A binder at this site had to deal with charge and oily surface at once. On the target, an Arm DNA-binding domain-containing protein from Oxalobacteraceae, lysines and arginines lie among exposed hydrophobic side chains, and covering a charge costs hydration unless a polar partner replaces the water. Nothing was assayed: all structures and effects on binding were model predictions.

Target sequence: MPLTDTFVRQVKPSKPSGDKHADGSGMYLLLKPTGKYWRLDYRYLGVRKTLALGIYPDVSLAKARKRREEARTLIADGIAPGADKREKKLLQIAAATNTFEAAARQ

Starting binder, an 84-residue minibinder: MSKKEKQAEKLVKFLEKLKISEKSARKTEKKLTEILERKDASVKEKAKDLGAAMNKVKKKYKLENDEVQDIIYYHIDLYEEANQ

Backbone model:
């Protein structure tokens, strides 16, 4: 069953059910003593890989699902999502913090 | 306390949760921020350098790859918030 906001907020580590709680399509909430982490398991070129999607509560369930869908689109296109996600995020920051000078140096 | 300083403290506190010493956490935060603030580097170069900047602390504190990803992406999210 997919996760709910209430469950994500209330769930605690060390339960008999384990430390991973699936939302679907390869995404799960990973419980650690240090916090609650969004993960996406995927296959790329026949190899299983895991992508970090963010940290709850800074990254909500809704935002994690959006990031999951973005990553799944890249994987379907044959693109490794980890490197592309970092590059896309940095482009957004560059556009917000840098002027024409920064853009000209691309 | 400025927004930039608040966001830097958030990363330092997160790194300390991962058992990284305060000294190493502050050094790491400064290094990651310095990379993001470079005006003469391309976005692709900054992304590469963020990953490389984590190599020493990853080895010293035996961090896993997903923990390194969490640190980098959390820092980028915090940096973006501070500049909005």

The binder's fourth helix made most of the initial contacts, reaching both the target's strands and its helix around Arg86 and Leu90. Each variant was compared with the parent sequence, the best design up to that point.

## Variant 1

In silico, L50Q, Y73E and Y79L together lowered predicted affinity. The binder's Leu50 and Tyr79 had rested on the target's Leu90 and Ile93, while its Tyr73 lay against target Lys85 and Arg86 and hydrogen-bonded to the Gly82 backbone. No reliable binding mode emerged, and no single substitution could be blamed.

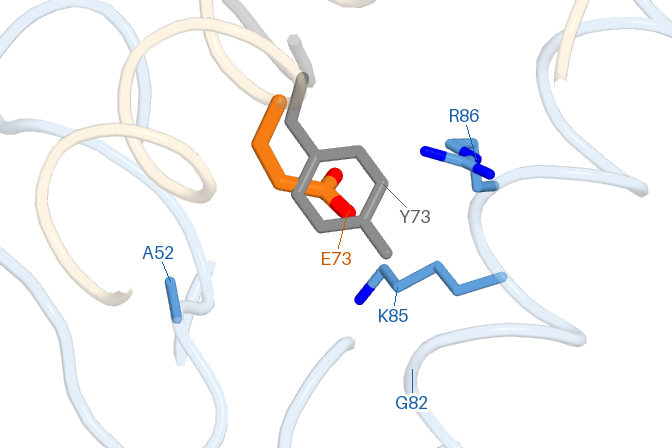
Y73E near target Gly82, Lys85 and Arg86, with the old side chain gray, the new one orange and target residues blue. Each close-up shows one of several predicted models, with close polar atoms joined by dashes; the description keeps to bonds found in a majority of the models.

## Variant 2

Y74M, in the fourth helix, was predicted to impair binding. The tyrosine had packed against the target's Ile55 and Asp58, which methionine only grazed. In this background, a flexible chain seemed a poor replacement for the broad ring.

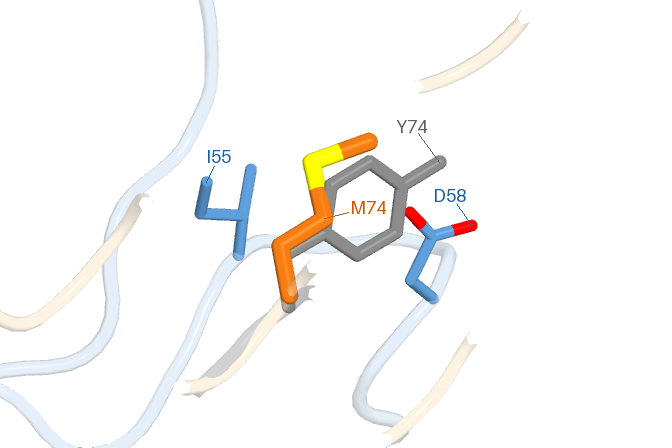
Y74M beside target Ile55 and Asp58.

## Variant 3

In the G51Q, I76Y, D77W variant, modelled recognition was far poorer than in the parent sequence. The binder's Ile76 had nestled among target Lys89, Leu90 and Ile93, and its Asp77 had paired with target Arg67 and Lys89. Added bulk and lost charge were both plausible causes, but the complex was too uncertain to tell.

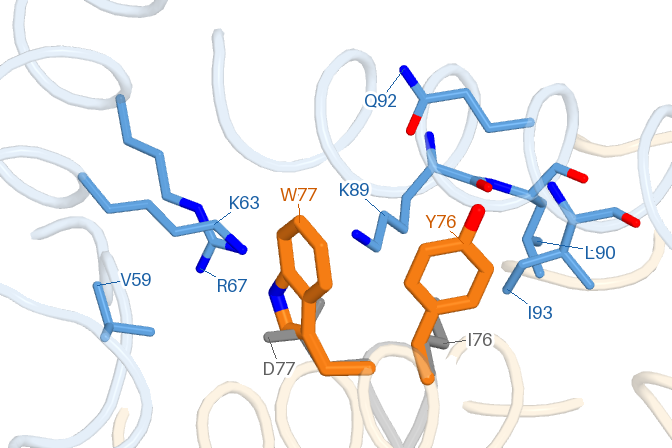
I76Y and D77W overlaid on the parent's pose, near target Arg67, Lys89, Leu90 and Ile93.

## Variant 4

Given T28I and D40P, affinity was expected to increase. Neither position, in the second helix and the following loop, held a steady target contact before or after, and binder Leu18 left target Thr34. The contacts did not explain the gain, though an effect on the binder's own fold was possible. Both substitutions were carried forward.

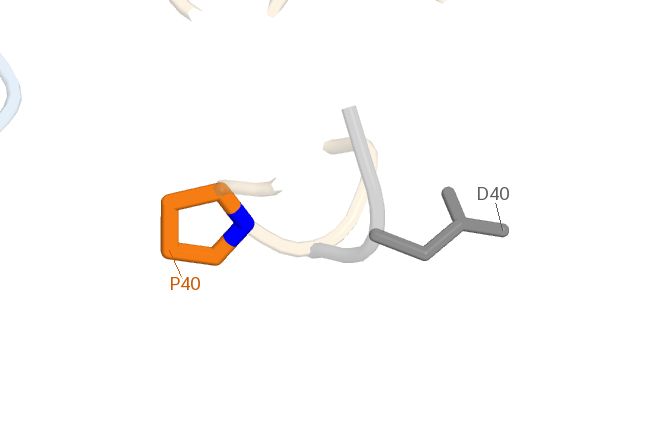
D40P, with the old binder overlaid on the new pose and no target residue close enough to draw.

## Variant 5

With D77E, predicted binding weakened. Aspartate in the fourth helix had formed salt bridges to the target's Arg67 and Lys89, whereas glutamate kept only Arg67. A new hydrogen bond from binder Tyr74 to target Asp58 did not compensate. With charge unchanged, side-chain length apparently mattered.

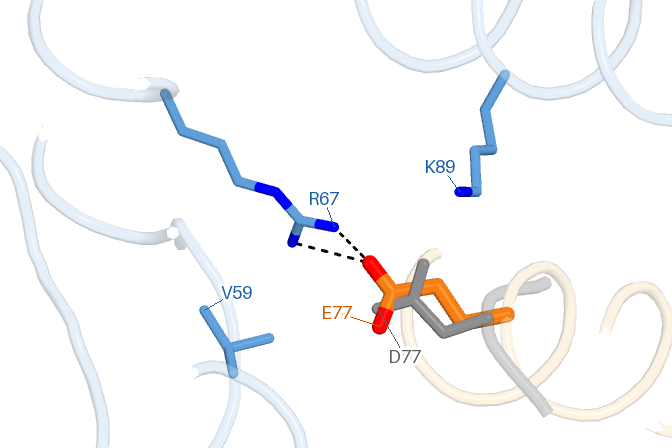
D77E with target Arg67 and Lys89.

## Variant 6

The P40D, E80N variant was predicted to bind less tightly than the parent sequence. The binder's Glu80, in the fourth helix, had paired with target Lys89 and leaned on Ile93. Asparagine did neither, and the binder shifted on the target. Position 40 remained out of contact.

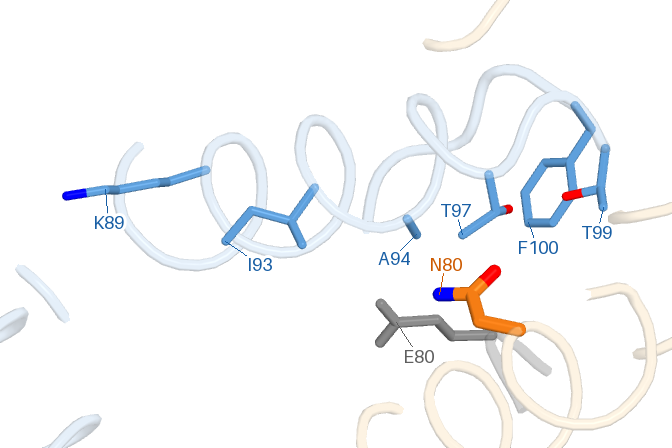
E80N near target Lys89 and Ile93.

## Variant 7

In silico, Y73D with Y74M reduced predicted affinity. The binder's Asp73 gained a salt bridge to target Lys85 but gave up the tyrosine's packing and backbone hydrogen bond, while Met74 only brushed target Ile55. Binder Ala47 and Leu50 also came away from the target's helix. The new charge pair seemed too little to repay these losses.

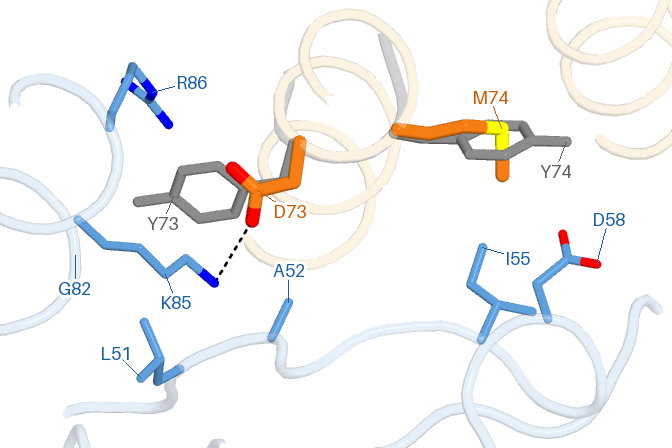
Y73D and Y74M near target Ile55, Asp58, Lys85 and Arg86.

## Variant 8

Combining P40D, Y73D and E80N was predicted to impair binding severely. The binder's Tyr73 and Glu80 had both gripped the target's helix, and without them this variant found no dependable placement. Adding Y73D thus deepened the loss seen in variant 6.

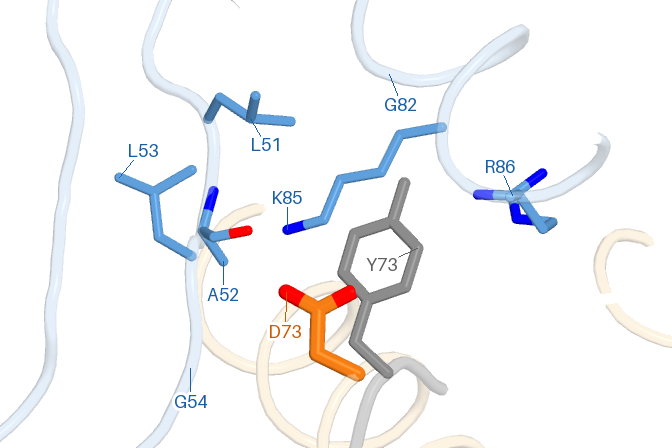
Y73D overlaid on the parent's pose, near target Gly82, Lys85 and Arg86.

## Variant 9

In the P40D variant, computed recognition about equalled that of the parent sequence, so Pro40 stayed. Neither loop residue engaged the target. This reversal suggested that T28I had supplied most of the gain in variant 4, and that E80N had driven the loss in variant 6.

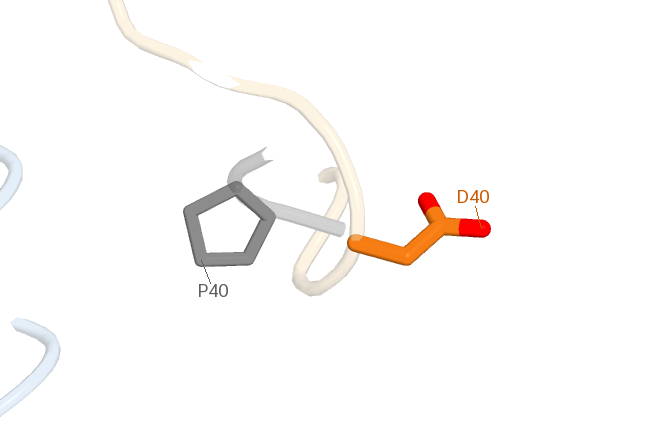
P40D, with no target residue near enough to show.

## Variant 10

With G51N, Y73D and E80N introduced together, affinity was expected to stay put. The binder's Asn51 added a hydrogen bond to target Arg86, and Asp73 replaced the tyrosine's contacts with salt bridges to target Lys85 and Arg86. Binder Asn80 lay against target Gln92 and Ile93, without the glutamate's charge pair. Gains and losses appeared to cancel, and the parent sequence was retained.

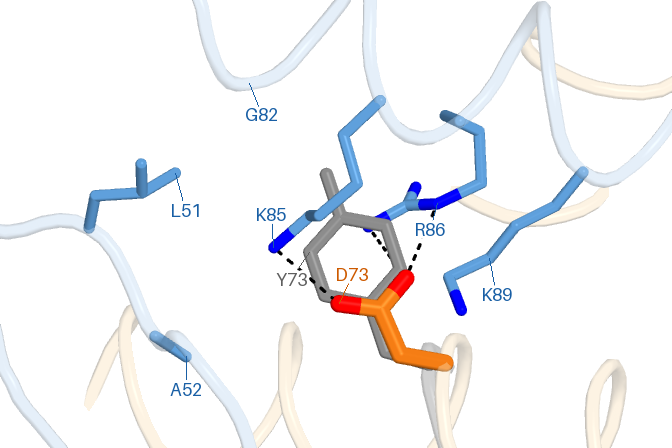
Y73D among target Lys85, Arg86 and Lys89.

## Variant 11

With Y73D, Y74M and E80N, predicted binding improved. The binder's Asp73 packed against target Lys85 and Lys89 and formed salt bridges to Lys85 and Arg86. Binder Asn80 kept the contact with target Ile93, Met74 skimmed Ile55, and binder Lys44 newly paired with target Glu87.

Only E80N separated this design from variant 7, so a substitution that had seemed harmful in variant 6 helped here. Perhaps releasing target Lys89 from Glu80 let Asp73 settle among the basic side chains, although variants 8 and 10 showed that this pair of changes was not sufficient. All three substitutions entered the parent sequence.

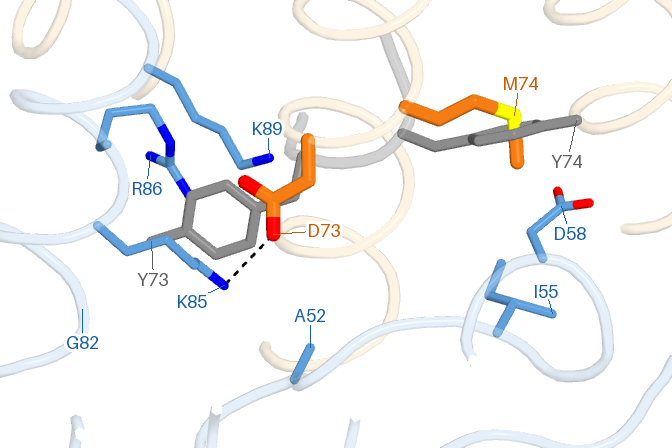
Y73D and Y74M with target Ile55, Lys85, Arg86 and Lys89.

## Variant 12

Taken alone, I72Y was expected to loosen binding. Both isoleucine and tyrosine at this fourth-helix position lay against target Arg86, but binder Val43 lost its contact with target Glu87. The larger ring may have nudged the neighbouring helix without gaining a new partner.

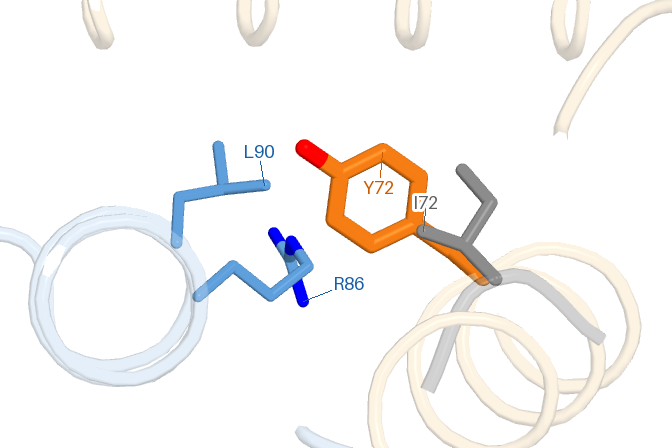
I72Y near target Arg86 and Leu90.

## Variant 13

In silico, V43D with D73M lowered predicted affinity sharply, leaving no credible complex. The binder's Val43, in the third helix, had covered target Glu87, Leu90 and Leu91, an unwelcoming place for an acid. D73M meanwhile removed the charge facing target Lys85 and Arg86. Either could have contributed.

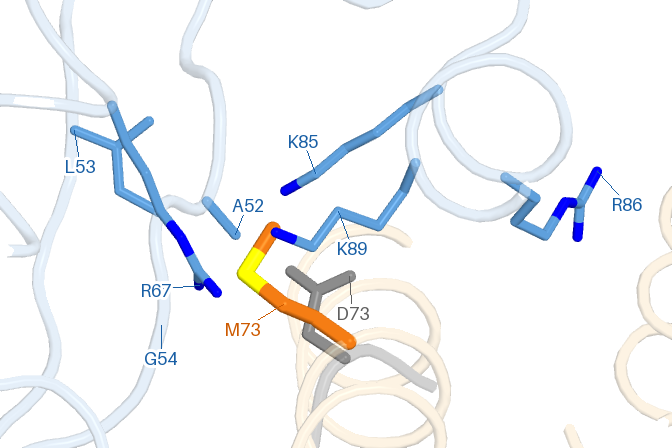
D73M near target Lys85, Arg86 and Lys89.

## Variant 14

V43Q, L50M and Q69D were together predicted to impair binding greatly. The binder's Gln43 still reached target Leu90 and Leu91, though with a polar group, and Met50 lost the leucine's hold on Leu90. Binder Asp69 paired with target Arg86 but surrendered the glutamine's hydrogen bonds to the backbone of target Thr50 and Ala52. An aspartate side chain cannot donate such bonds as an amide can.

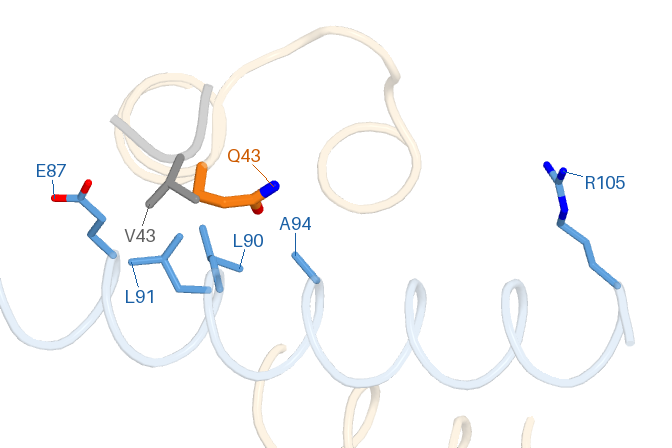
V43Q near target Glu87, Leu90, Leu91 and Ala94.

## Variant 15

In the K46N, L50M variant, modelled recognition roughly matched that of the parent sequence. Within the third helix, Asn46 packed on target Leu90 more closely than lysine had, while Met50 touched it less than leucine had. The changes may have offset each other, and neither was kept.

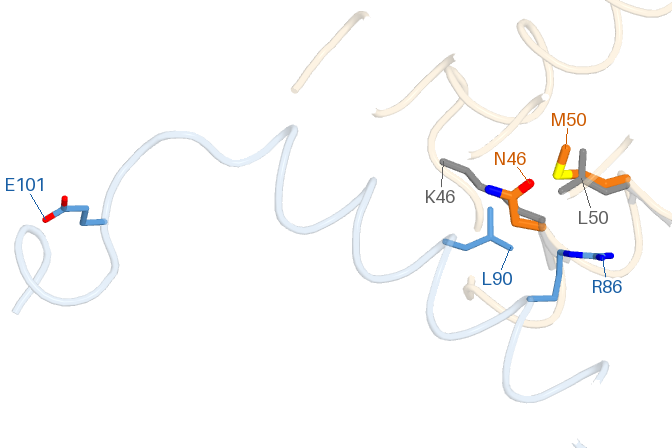
K46N and L50M around target Leu90.

## Variant 16

After G51N, affinity was expected to rise. Glycine in the third helix had made no steady contact, whereas asparagine hydrogen-bonded to target Arg86, as in variant 10. Its short amide appeared well placed to meet the arginine, and the substitution joined the parent sequence.

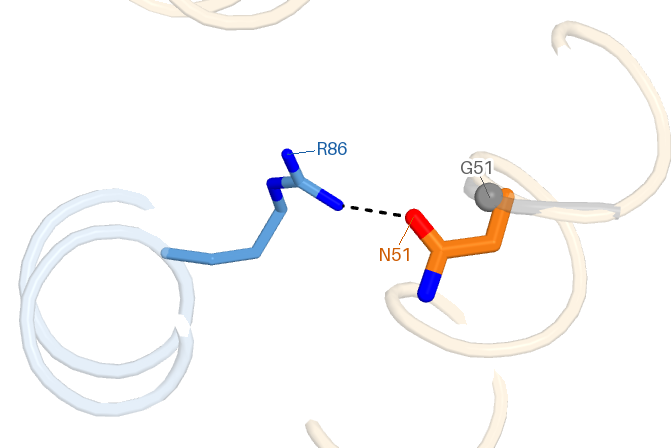
G51N beside target Arg86.

## Variant 17

With D70S, predicted binding weakened drastically. Aspartate in the fourth helix had formed a salt bridge to Arg39 on a target strand and packed against target Ile55. With the shorter, neutral serine, the binder could not be placed with confidence, suggesting that this charge pair was an anchor.

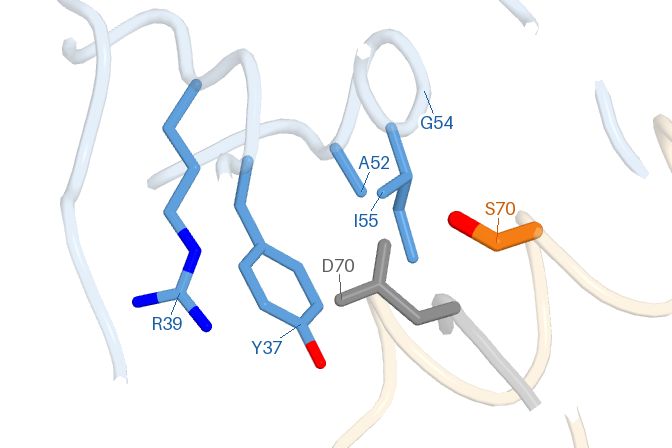
D70S near target Arg39 and Ile55.

## Variant 18

The K39F, V43N, D73N variant was expected to bind far less tightly than the parent sequence. The binder's Phe39 found no partner, and Asn43 set an amide against target Leu90 and Leu91. Binder Asn73 lost the salt bridge to target Lys85 and made only glancing contacts. As in variant 13, positions 43 and 73 changed together, so their effects could not be separated.

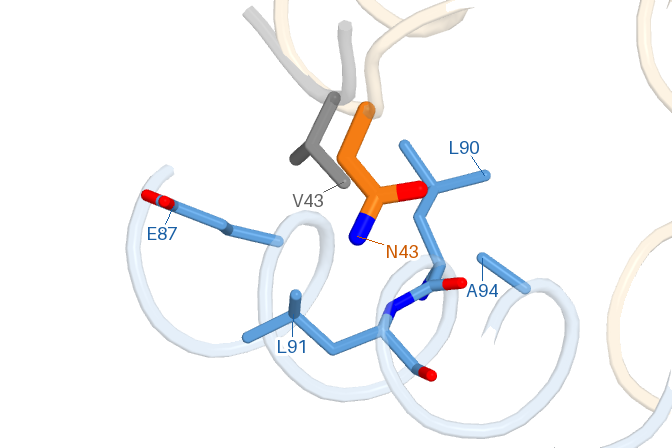
V43N near target Glu87, Leu90 and Leu91.

## Variant 19

In silico, E29M, N65A and Q69L cut predicted affinity steeply, and no trustworthy pose remained. The binder's Glu29 and Asn65 had lacked steady contacts, but its Gln69 had hydrogen-bonded to target Lys85 and the backbone of Thr50 and Ala52. Leucine's inability to do so was a likely cause, though it was not tested alone.

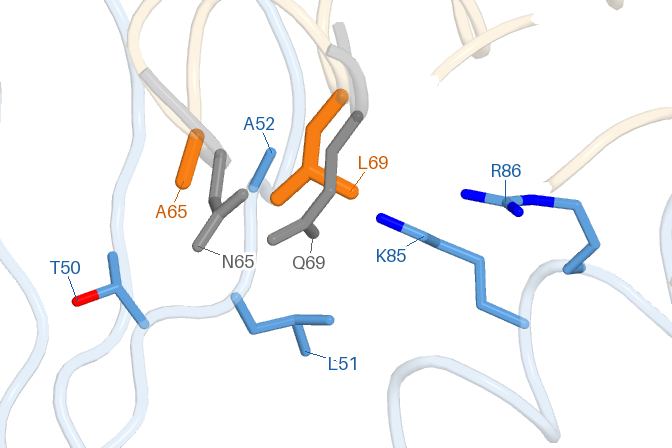
Q69L and N65A overlaid on the parent's pose, near target Thr50, Ala52 and Lys85.

## What the target wants

The best design was variant 16, carrying T28I, D40P, G51N, Y73D, Y74M and E80N. It was predicted to bind far better than the starting binder, with a confidently modelled interface.

Final sequence: MSKKEKQAEKLVKFLEKLKISEKSARKIEKKLTEILERKPASVKEKAKDLNAAMNKVKKKYKLENDEVQDIIDMHIDLYNEANQ

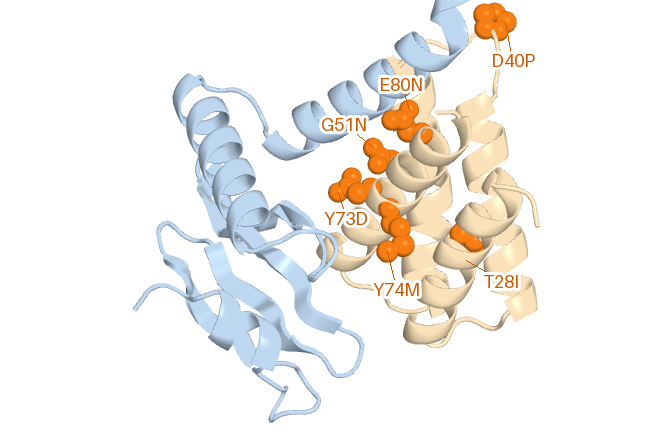
The final complex, with the target pale blue, the binder pale orange and side chains that differ from the start as orange spheres.

The predictions favored short acids facing the target's basic residues: binder Asp70 against Arg39, Asp77 against Lys89, and Asp73 against Lys85. Asp73 paid off only in the company of Met74 and Asn80. They also favored amides at binder positions 51, for target Arg86, and 69, for the target's strand backbone.

Hydrophobic side chains carried the rest. Binder Val43, Leu50, Ile76 and Tyr79 covered the target's Leu90, Leu91 and Ile93, while binder Phe14 lay on target Tyr37 and Ile55. Away from the interface, Ile28 appeared helpful.

The predictions argued against removing the acid at binder position 70, lengthening it at 77, or putting a bulky ring at 72. On evidence from combined substitutions only, they also disfavored polar residues at 43, loss of the amide at 69, and a neutral replacement for Asp73.